Reshaping a nanobody against a GNAT family N-acetyltransferase

The target, a GNAT family N-acetyltransferase: MLGIAIKKVKTNEVELLQEVSKTTFYETFAADNTPENMQKYLDESFSVKCLREELLDEFSEFYFARVNGELAGYLKLNFGASQTELKDSKAIEIERIYVLKAFQGKRVGQALYEYALQVARDRGVDYIWLGVWEQNHKAIRFYEKNGFVAFDKHLFVLGDDLQTDIMMKLKL

The starting nanobody: QLQLVESGGGLVQAGGSLRLSCTASGSTGYMGWFRQGPGKEREFVAVIDTSDGKTYYVDSVKGRFTISRDNAKNTLYLQMNSLKSEDTAVYYCAARKFFRSTSAYWGKGTRVTVSS

Co-folded model of the target and the binder:
């Protein structure tokens, strides 16, 4: 089994966080989006300024996964008011969990998820939750296998284009 | 972390008007209004693409509601005219930085009650 190490991201690692965040996001979503929309999002949401603000937010935490010292993926957890919805003090949200394509199929995603679960248990929260695009069937299957159940959905409409997010949670 | 704060809800008589505001703490790609009536699921009301200003509405509010945005203030508005009792709901501001991403951001909601 390859050695997978998971450590909290430090504020002085923001450029490394930017690089892995942009790369994993592009690898995951580029096929479903125009190049123009992709570039706009990468520039705005993964700017150093934006990521530094997120790293400094006491209610958000990032973690790197490394395989034998090489950066392989990352995790973002939100707490309290920094959760994207619900804002339940007894919950933790997995906002981002991504693995570089070169490290997929090596259980890095599973290791990041298990680490998120451990953080949730250590904090004594009632549940861990996430939102996932309904067409992300791979992610939905992964969370279902780990005992997550759907509890809500949100339809977001943009002209003729529809996006439904499935809200899933695991009671602890 | 992107935060959305709604204001402007309240009690209004049928036929009246009300304007909702939502201030965003940072950049967004799409902003919109959703509402949840008693015992109902949250439903789409209106959305604006912040890059080109195009707007989209659910049919039941077309001609009565107008969504708009002040880009300089990162503030979204919903002007609600000719209000009906069926418009009674908690109204939520929502934002997506990217369509077809894993997360939308939501405010806590502002209540609108339309009395007969």
């Amino acid at each position: 089994m390859l050695g997978i190490a998971i450590k909290k991201v430090k504020t002085n690692e923001v450029e490394l966080l930017q690089e892995v965040s942009k790369t994993t996001f592009y690898e995951t979503f580029a096929a479903d989006n125009t190049p123009e929309n992709m570039q706009k999002y990468l520039d705005e949401s993964f700017s150093v300024k934006c990521l530094r603000e997120e790293l400094l937010d006491e209610f958000s935490e990032f973690y790197f996964a490394r395989v034998n010292g090489e950066l392989a993926g990352y995790l973002k957890l939100n707490f309290g008011a920094s959760q994207t919805e619900l804002k339940d003090s007894k919950a933790i949200e997995i906002e981002r969990i991504y693995v570089l394509k070169a490290f997929q199929g090596k259980r890095v995603g599973q290791a990041l998820y298990e680490y998120a679960l451990q953080v949730a248990r250590d904090r004594g929260v009632d549940y861990i939750w996430l939102g996932v695009w309904e067409q992300n069937h791979k992610a939905i299957r992964f969370y279902e296998k780990n005992g997550f159940v759907a509890f809500d959905k949100h339809l977001f409409v943009l002209g003729d284009d529809l996006q439904t997010d499935i809200m899933m949670k695991l009671k602890l | 972390q992107l935060q959305l704060v709604e204001s402007g809800g309240g009690l209004v008589q049928a036929g009246g008007s009300l304007r909702l505001s939502c201030t965003a703490s940072g950049s967004t790609g799409y902003m919109g209004w959703f509402r949840q009536g008693p015992g109902k699921e949250r439903e789409f009301v209106a959305v604006i693409d912040t890059s080109d200003g195009k707007t989209y509405y659910v049919d039941s509010v077309k001609g009565r509601f107008t969504i708009s945005r002040d880009n300089a203030k990162n503030t979204l508005y919903l002007q609600m005219n000719s209000l009906k009792s069926e418009d009674t709901a908690v109204y939520y501001c929502a934002a997506r930085k990217f369509f077809r991403s894993t997360s939308a951001y939501w405010g806590k909601g502002t209540r609108v009650t339309v009395s007969s």

The site on the target has a helical side, bearing Phe25, Asn33 and Tyr41, and strands that offer hydrophobic Phe156 and Leu158 alongside acidic Glu95, Asp161 and Asp165. A loop adds Thr84 and Glu85. All structures here are computed, and every effect on binding is a prediction rather than a measurement.

Numbering is sequential along each chain and follows no antibody scheme. Replacements are always in the nanobody, and the starting design is the first running best.

1. Q: Tyr30 rests on target Phe156 and Leu158, while Thr102 has no steady partner. What follows from Tyr30 to Ile and Thr102 to Val?
A: Computed binding goes up, and both replacements enter the running best. Ile30 keeps only Leu158, nanobody Ala94 picks up Phe156, and Val102 brushes several target residues, including Phe29 and Tyr98. Trading a hydroxyl for a methyl may suit those aromatic neighbours.

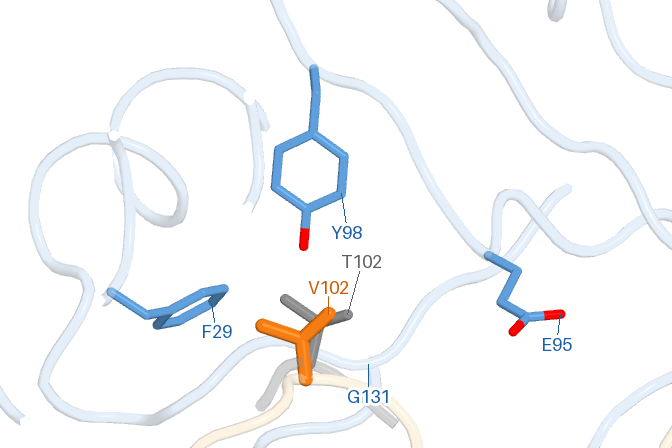
Thr102 to Val, with the old side chain gray, the new one orange, and target Phe29, Glu95, Tyr98 and Gly131 blue. The close-ups each come from a single predicted structure, whose polar contacts are dashed; a bond that most other predictions lack is treated as absent in the text.

2. Q: Arg96 lies against target Phe156 and Gln163 and forms a salt bridge with Asp165; Ala104 also touches Phe156. How do Arg96 to Leu and Ala104 to Met fare?
A: The design is far less likely to bind, by the model, and has no reliable placement. Losing the charge pair could be responsible, as could crowding at position 104.

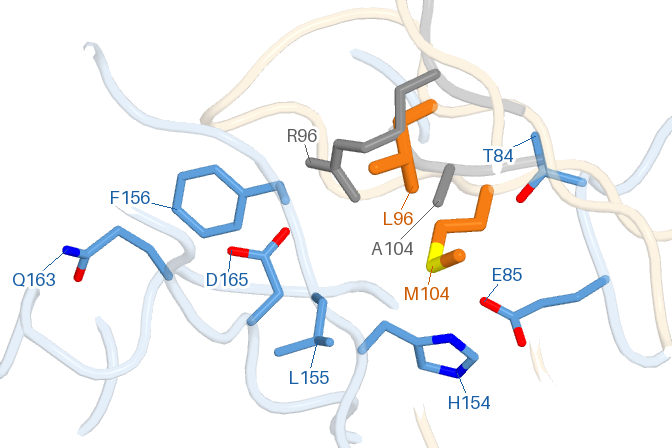
Arg96 to Leu and Ala104 to Met, near target Phe156, Gln163 and Asp165.

3. Q: Phe98 sits against target Phe25, Asn33 and Tyr41, and Ser101 grazes target Gln163. What about Phe98 to Ile with Ser101 to Gly?
A: The modelled interaction gets stronger, and both replacements are carried forward. Ile98 keeps those partners and adds target Asn37. Nanobody Ser27 now hydrogen-bonds to target Glu44, and the backbone of nanobody Arg100 to target Asn33. A smaller hydrophobic group and a flexible glycine may help the loop settle against the helices.

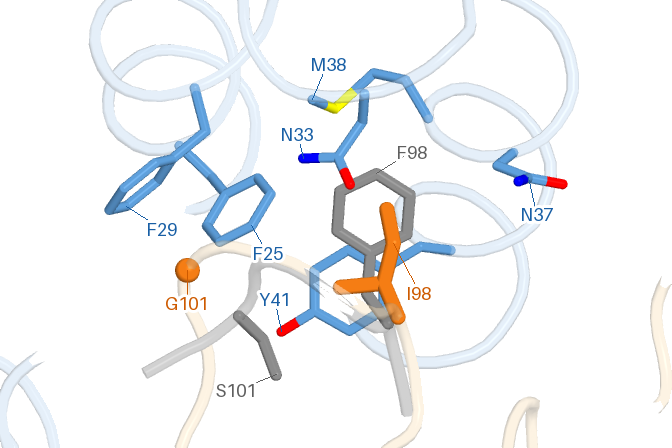
Phe98 to Ile and Ser101 to Gly, near target Phe25, Asn33, Asn37 and Tyr41.

4. Q: Arg96 pairs with target Asp165, while Arg100 pairs with target Asp161, leans on Trp133 and hydrogen-bonds to Gln163 and the Leu162 backbone. What do Arg96 to Gln and Arg100 to Trp do?
A: Computed binding drops sharply, leaving no trustworthy pose. Neither new side chain can form a salt bridge, which is a likely cause.

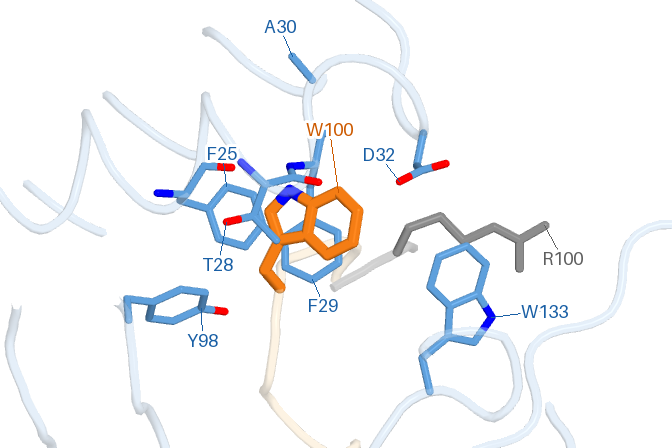
Arg100 to Trp, laid onto the earlier pose, near target Phe29, Asp32 and Trp133.

5. Q: Ser27 hydrogen-bonds to target Glu44; Tyr105 touches target Thr84 and hydrogen-bonds to Glu95. Where do Ser27 to Thr and Tyr105 to His lead?
A: This is expected to be a much weaker binder. Both hydrogen bonds disappear, and nanobody Arg96 loses its salt bridge, although Lys97 gains one with target Glu44. His105 still touches Thr84 but may be too short to reach Glu95.

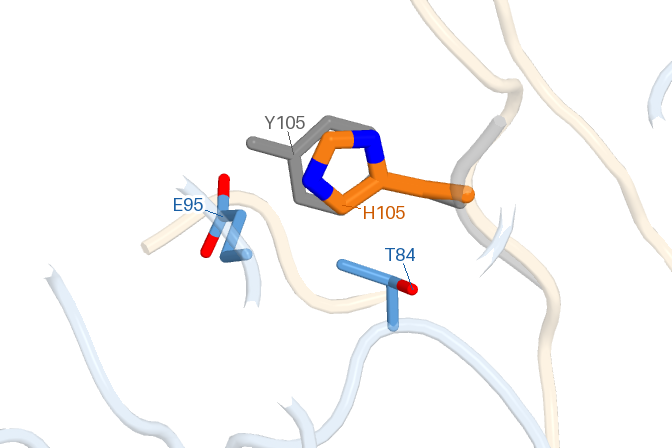
Tyr105 to His, beside target Thr84 and Glu95.

6. Q: Phe99 lies across target Leu158, Asp161, Leu162 and Gln163, and Arg100 makes polar bonds to the last three. What happens with Phe99 to Lys and Arg100 to Gln?
A: The modelled interaction gets far weaker, and the nanobody's position is uncertain. Net charge is unchanged, suggesting that the ring, the arginine's particular contacts, or both are important.

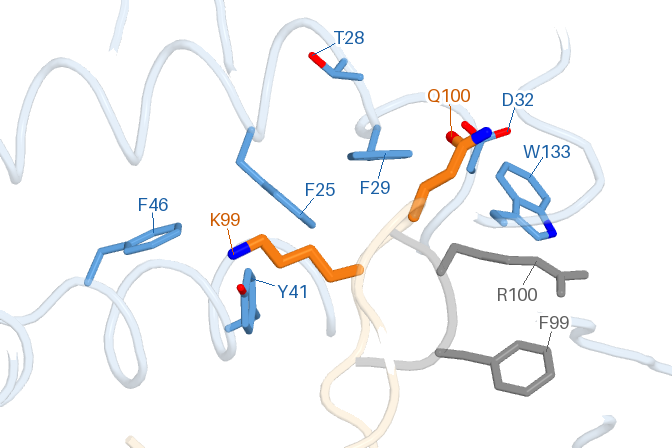
Phe99 to Lys and Arg100 to Gln, laid onto the earlier pose, near target Phe25, Asp32 and Trp133.

7. Q: Arg96 and Phe99 both touch target Gln163, and cover Phe156 and Leu158 respectively. How about Arg96 to Leu with Phe99 to Gly?
A: By the model, binding becomes much less likely, with no dependable arrangement. Removing a salt bridge and a ring together probably leaves too little hold on the strands.

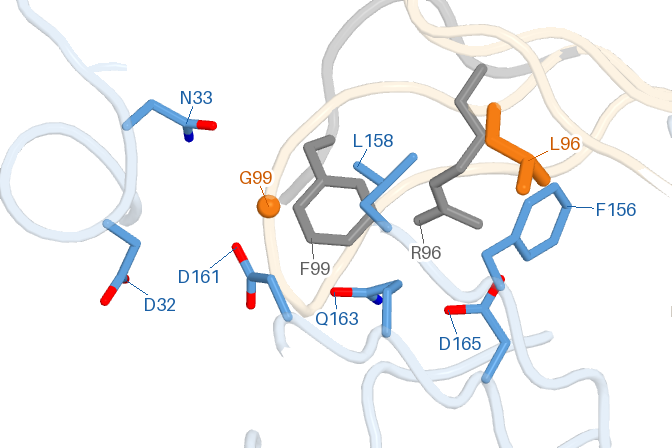
Arg96 to Leu and Phe99 to Gly, laid onto the earlier pose, near target Phe156, Leu158 and Asp165.

8. Q: Phe99 covers target Leu158, and Val102 now rests on target Phe25 and Tyr41. What comes of Phe99 to Gly and Val102 to Gly?
A: Computed binding falls steeply, and no convincing complex emerges. The glycines remove hydrophobic surface facing both sides of the site and may leave the loop too floppy.

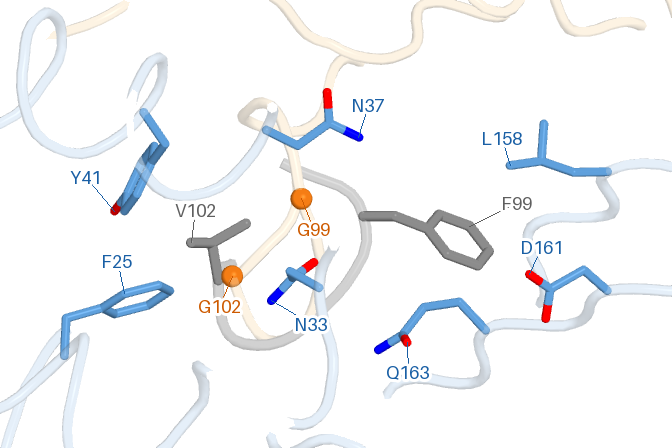
Phe99 to Gly and Val102 to Gly, laid onto the earlier pose, near target Phe25, Tyr41 and Leu158.

9. Q: Ala104 meets target Phe156, and Tyr105 meets target Thr84 and Glu95. What should we expect of Ala104 to Leu and Tyr105 to Val?
A: A much weaker binder is predicted, without a settled pose. Valine cannot supply tyrosine's hydrogen bond, and leucine may be too bulky beside Phe156.

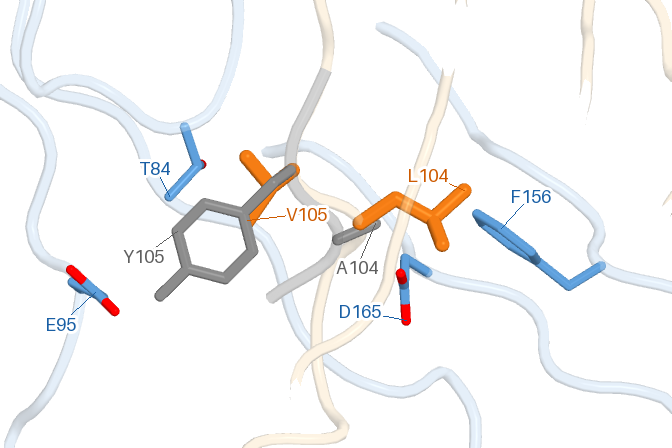
Ala104 to Leu and Tyr105 to Val, laid onto the earlier pose, near target Thr84, Glu95 and Phe156.

10. Q: Tyr56 lies on target Leu158 and Gly159, and Ala104 on target Phe156. How do Tyr56 to His and Ala104 to Asn compare with the running best?
A: The modelled interaction weakens greatly. His56 touches target Val157 and Leu158, and Asn104 keeps Phe156, but the nanobody loses a salt bridge to target Glu85 and hydrogen bonds to Thr84 and Glu95. Accommodating asparagine may shift this edge of the interface.

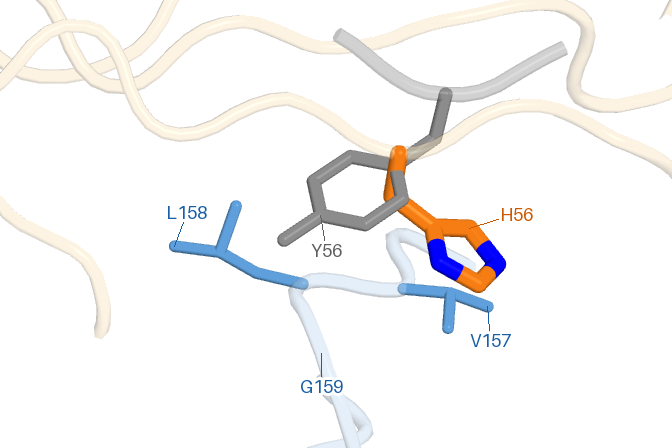
Tyr56 to His, beside target Val157, Leu158 and Gly159.

11. Q: Asp49 skims target Leu158, while Ile98 nestles against the target's helices. What is the effect of Asp49 to Glu and Ile98 to Val?
A: Computed binding goes down a long way. Glu49 remains peripheral, but Val98 has no steady contact, and nanobody Phe99 and Arg100 lose some packing. Valine may be too short to anchor the loop.

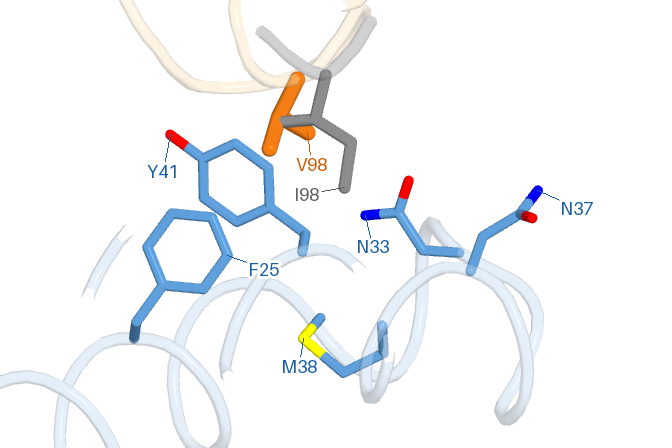
Ile98 to Val, near target Phe25, Asn33, Asn37 and Tyr41.

12. Q: Arg96 bridges to target Asp165, and Ile98 touches target Phe25 and Tyr41. What if Arg96 to Asn accompanies Ile98 to Phe, the original residue?
A: Binding is far less likely, by the model, and the contacts cannot be read with confidence. Earlier designs accommodated Phe98, so suspicion falls mainly on the lost arginine.

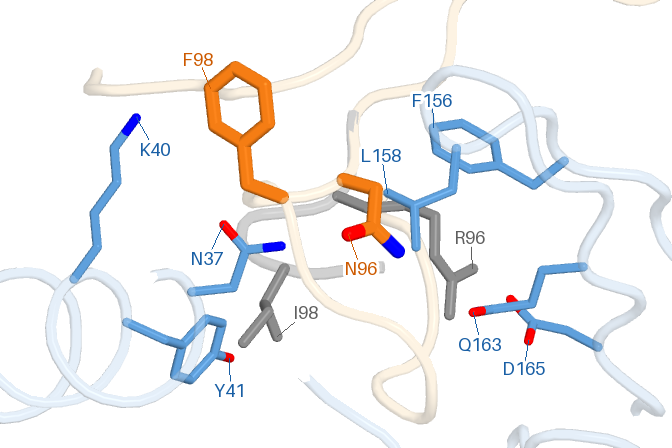
Arg96 to Asn and Ile98 to Phe, near target Tyr41, Phe156 and Asp165.

13. Q: Lys97 and Val102 share target Tyr41, and the valine also reaches Phe25. What do Lys97 to His and Val102 to Gly bring?
A: The result is expected to be a far weaker binder. His97 keeps Tyr41, but Gly102 scarcely reaches either ring, and nanobody Ser103 leaves target Thr84. Lost valine packing is a plausible cause, consistent with round 8.

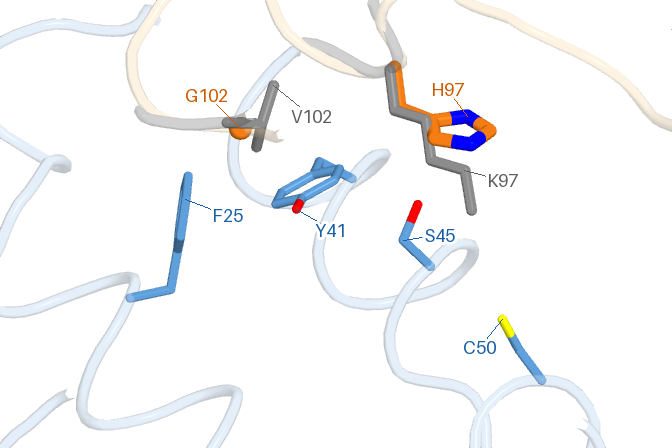
Lys97 to His and Val102 to Gly, near target Phe25 and Tyr41.

14. Q: Ile98 contacts target Phe25, Asn33, Asn37 and Tyr41, and Ala104 contacts target Phe156. How do Ile98 to Leu and Ala104 to Ser turn out?
A: Computed binding goes down, though less steeply than in the previous round. Both positions keep their partners, so the contacts do not explain the decline.

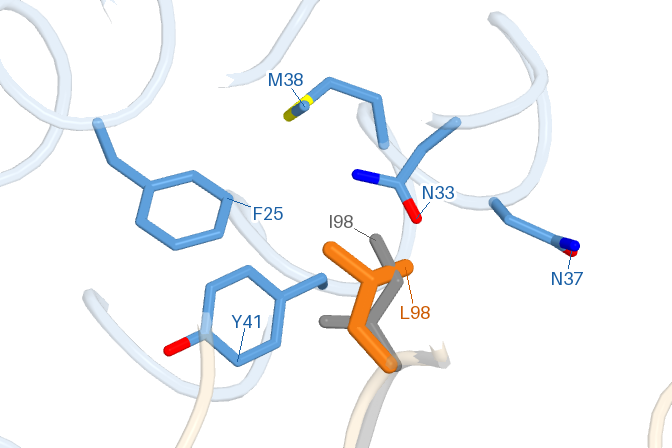
Ile98 to Leu, near target Phe25, Asn33, Asn37 and Tyr41.

15. Q: Lys97 leans on target Tyr41, and Arg100 spans the site from target Asp32 to Asp161. What follows Lys97 to Asn and Arg100 to Leu?
A: The modelled interaction gets much weaker, with no credible placement. Shedding two positive charges probably suits this acidic site poorly, and leucine cannot reproduce arginine's side-chain hydrogen bonds.

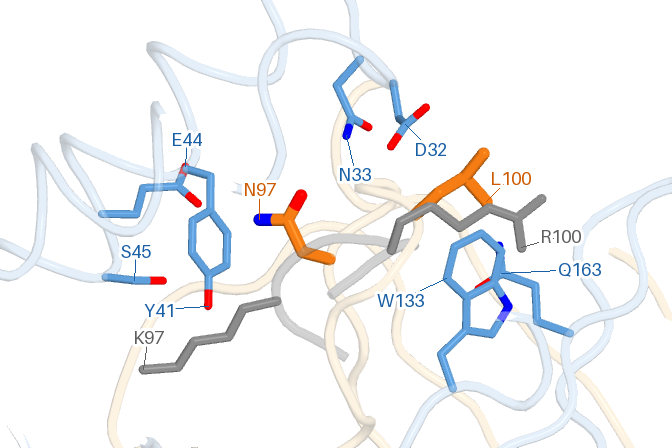
Lys97 to Asn and Arg100 to Leu, near target Asp32, Tyr41 and Trp133.

16. Q: Arg96 pairs with target Asp165, while Gly101 lightly touches target Phe25, Phe29 and Tyr98. What about Arg96 to Lys and Gly101 to Ile?
A: Computed binding is much lower. Lys96 preserves the salt bridge and Ile101 presses against Phe25 and Phe29, but nanobody Ile98 loses target Asn37, and Arg100 loses target Asn33. Bulk at position 101 may displace the loop, though lysine could also contribute.

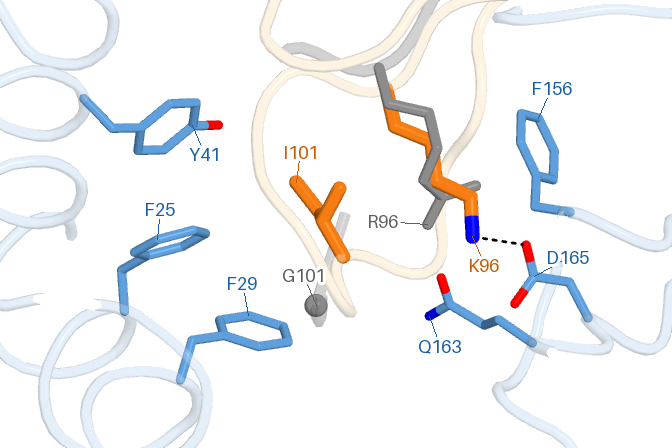
Arg96 to Lys and Gly101 to Ile, near target Phe25, Phe29 and Asp165.

The best design overall comes from round 3: QLQLVESGGGLVQAGGSLRLSCTASGSTGIMGWFRQGPGKEREFVAVIDTSDGKTYYVDSVKGRFTISRDNAKNTLYLQMNSLKSEDTAVYYCAARKIFRGVSAYWGKGTRVTVSS

It carries Tyr30 to Ile, Phe98 to Ile, Ser101 to Gly and Thr102 to Val. It is expected to be a much stronger binder than the start, with moderate confidence in its modelled interface.

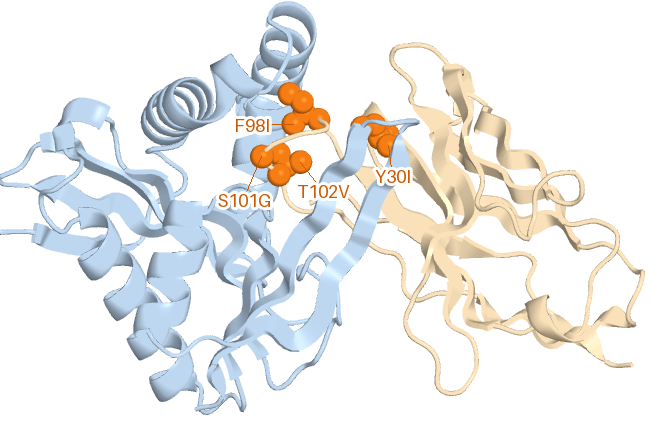
The whole final complex, target pale blue and nanobody pale orange, with side chains that differ from the start as orange spheres.

What does this target want? Replacements always come in pairs here, so preferences at single positions are inferences. The predictions favor a nanobody whose residues 96 to 105 grip both sides of the site. Arg96 and Arg100 supply long, charged side chains for target Asp165 and Asp161, and Phe99 lays a ring over target Leu158. Branched, hydrophobic Ile98 and Val102 meet target Phe25 and Tyr41. Gly101 and Ala104 stay small, while Tyr105 reaches target Glu95. Around this loop, nanobody Phe34, Phe44, Tyr56 and Trp106 add aromatic packing along target residues 154 to 159.

The predictions argue against neutralizing either arginine, stripping the side chain from position 99 or 102, shortening Ile98 or Tyr105, and enlarging position 101 or 104.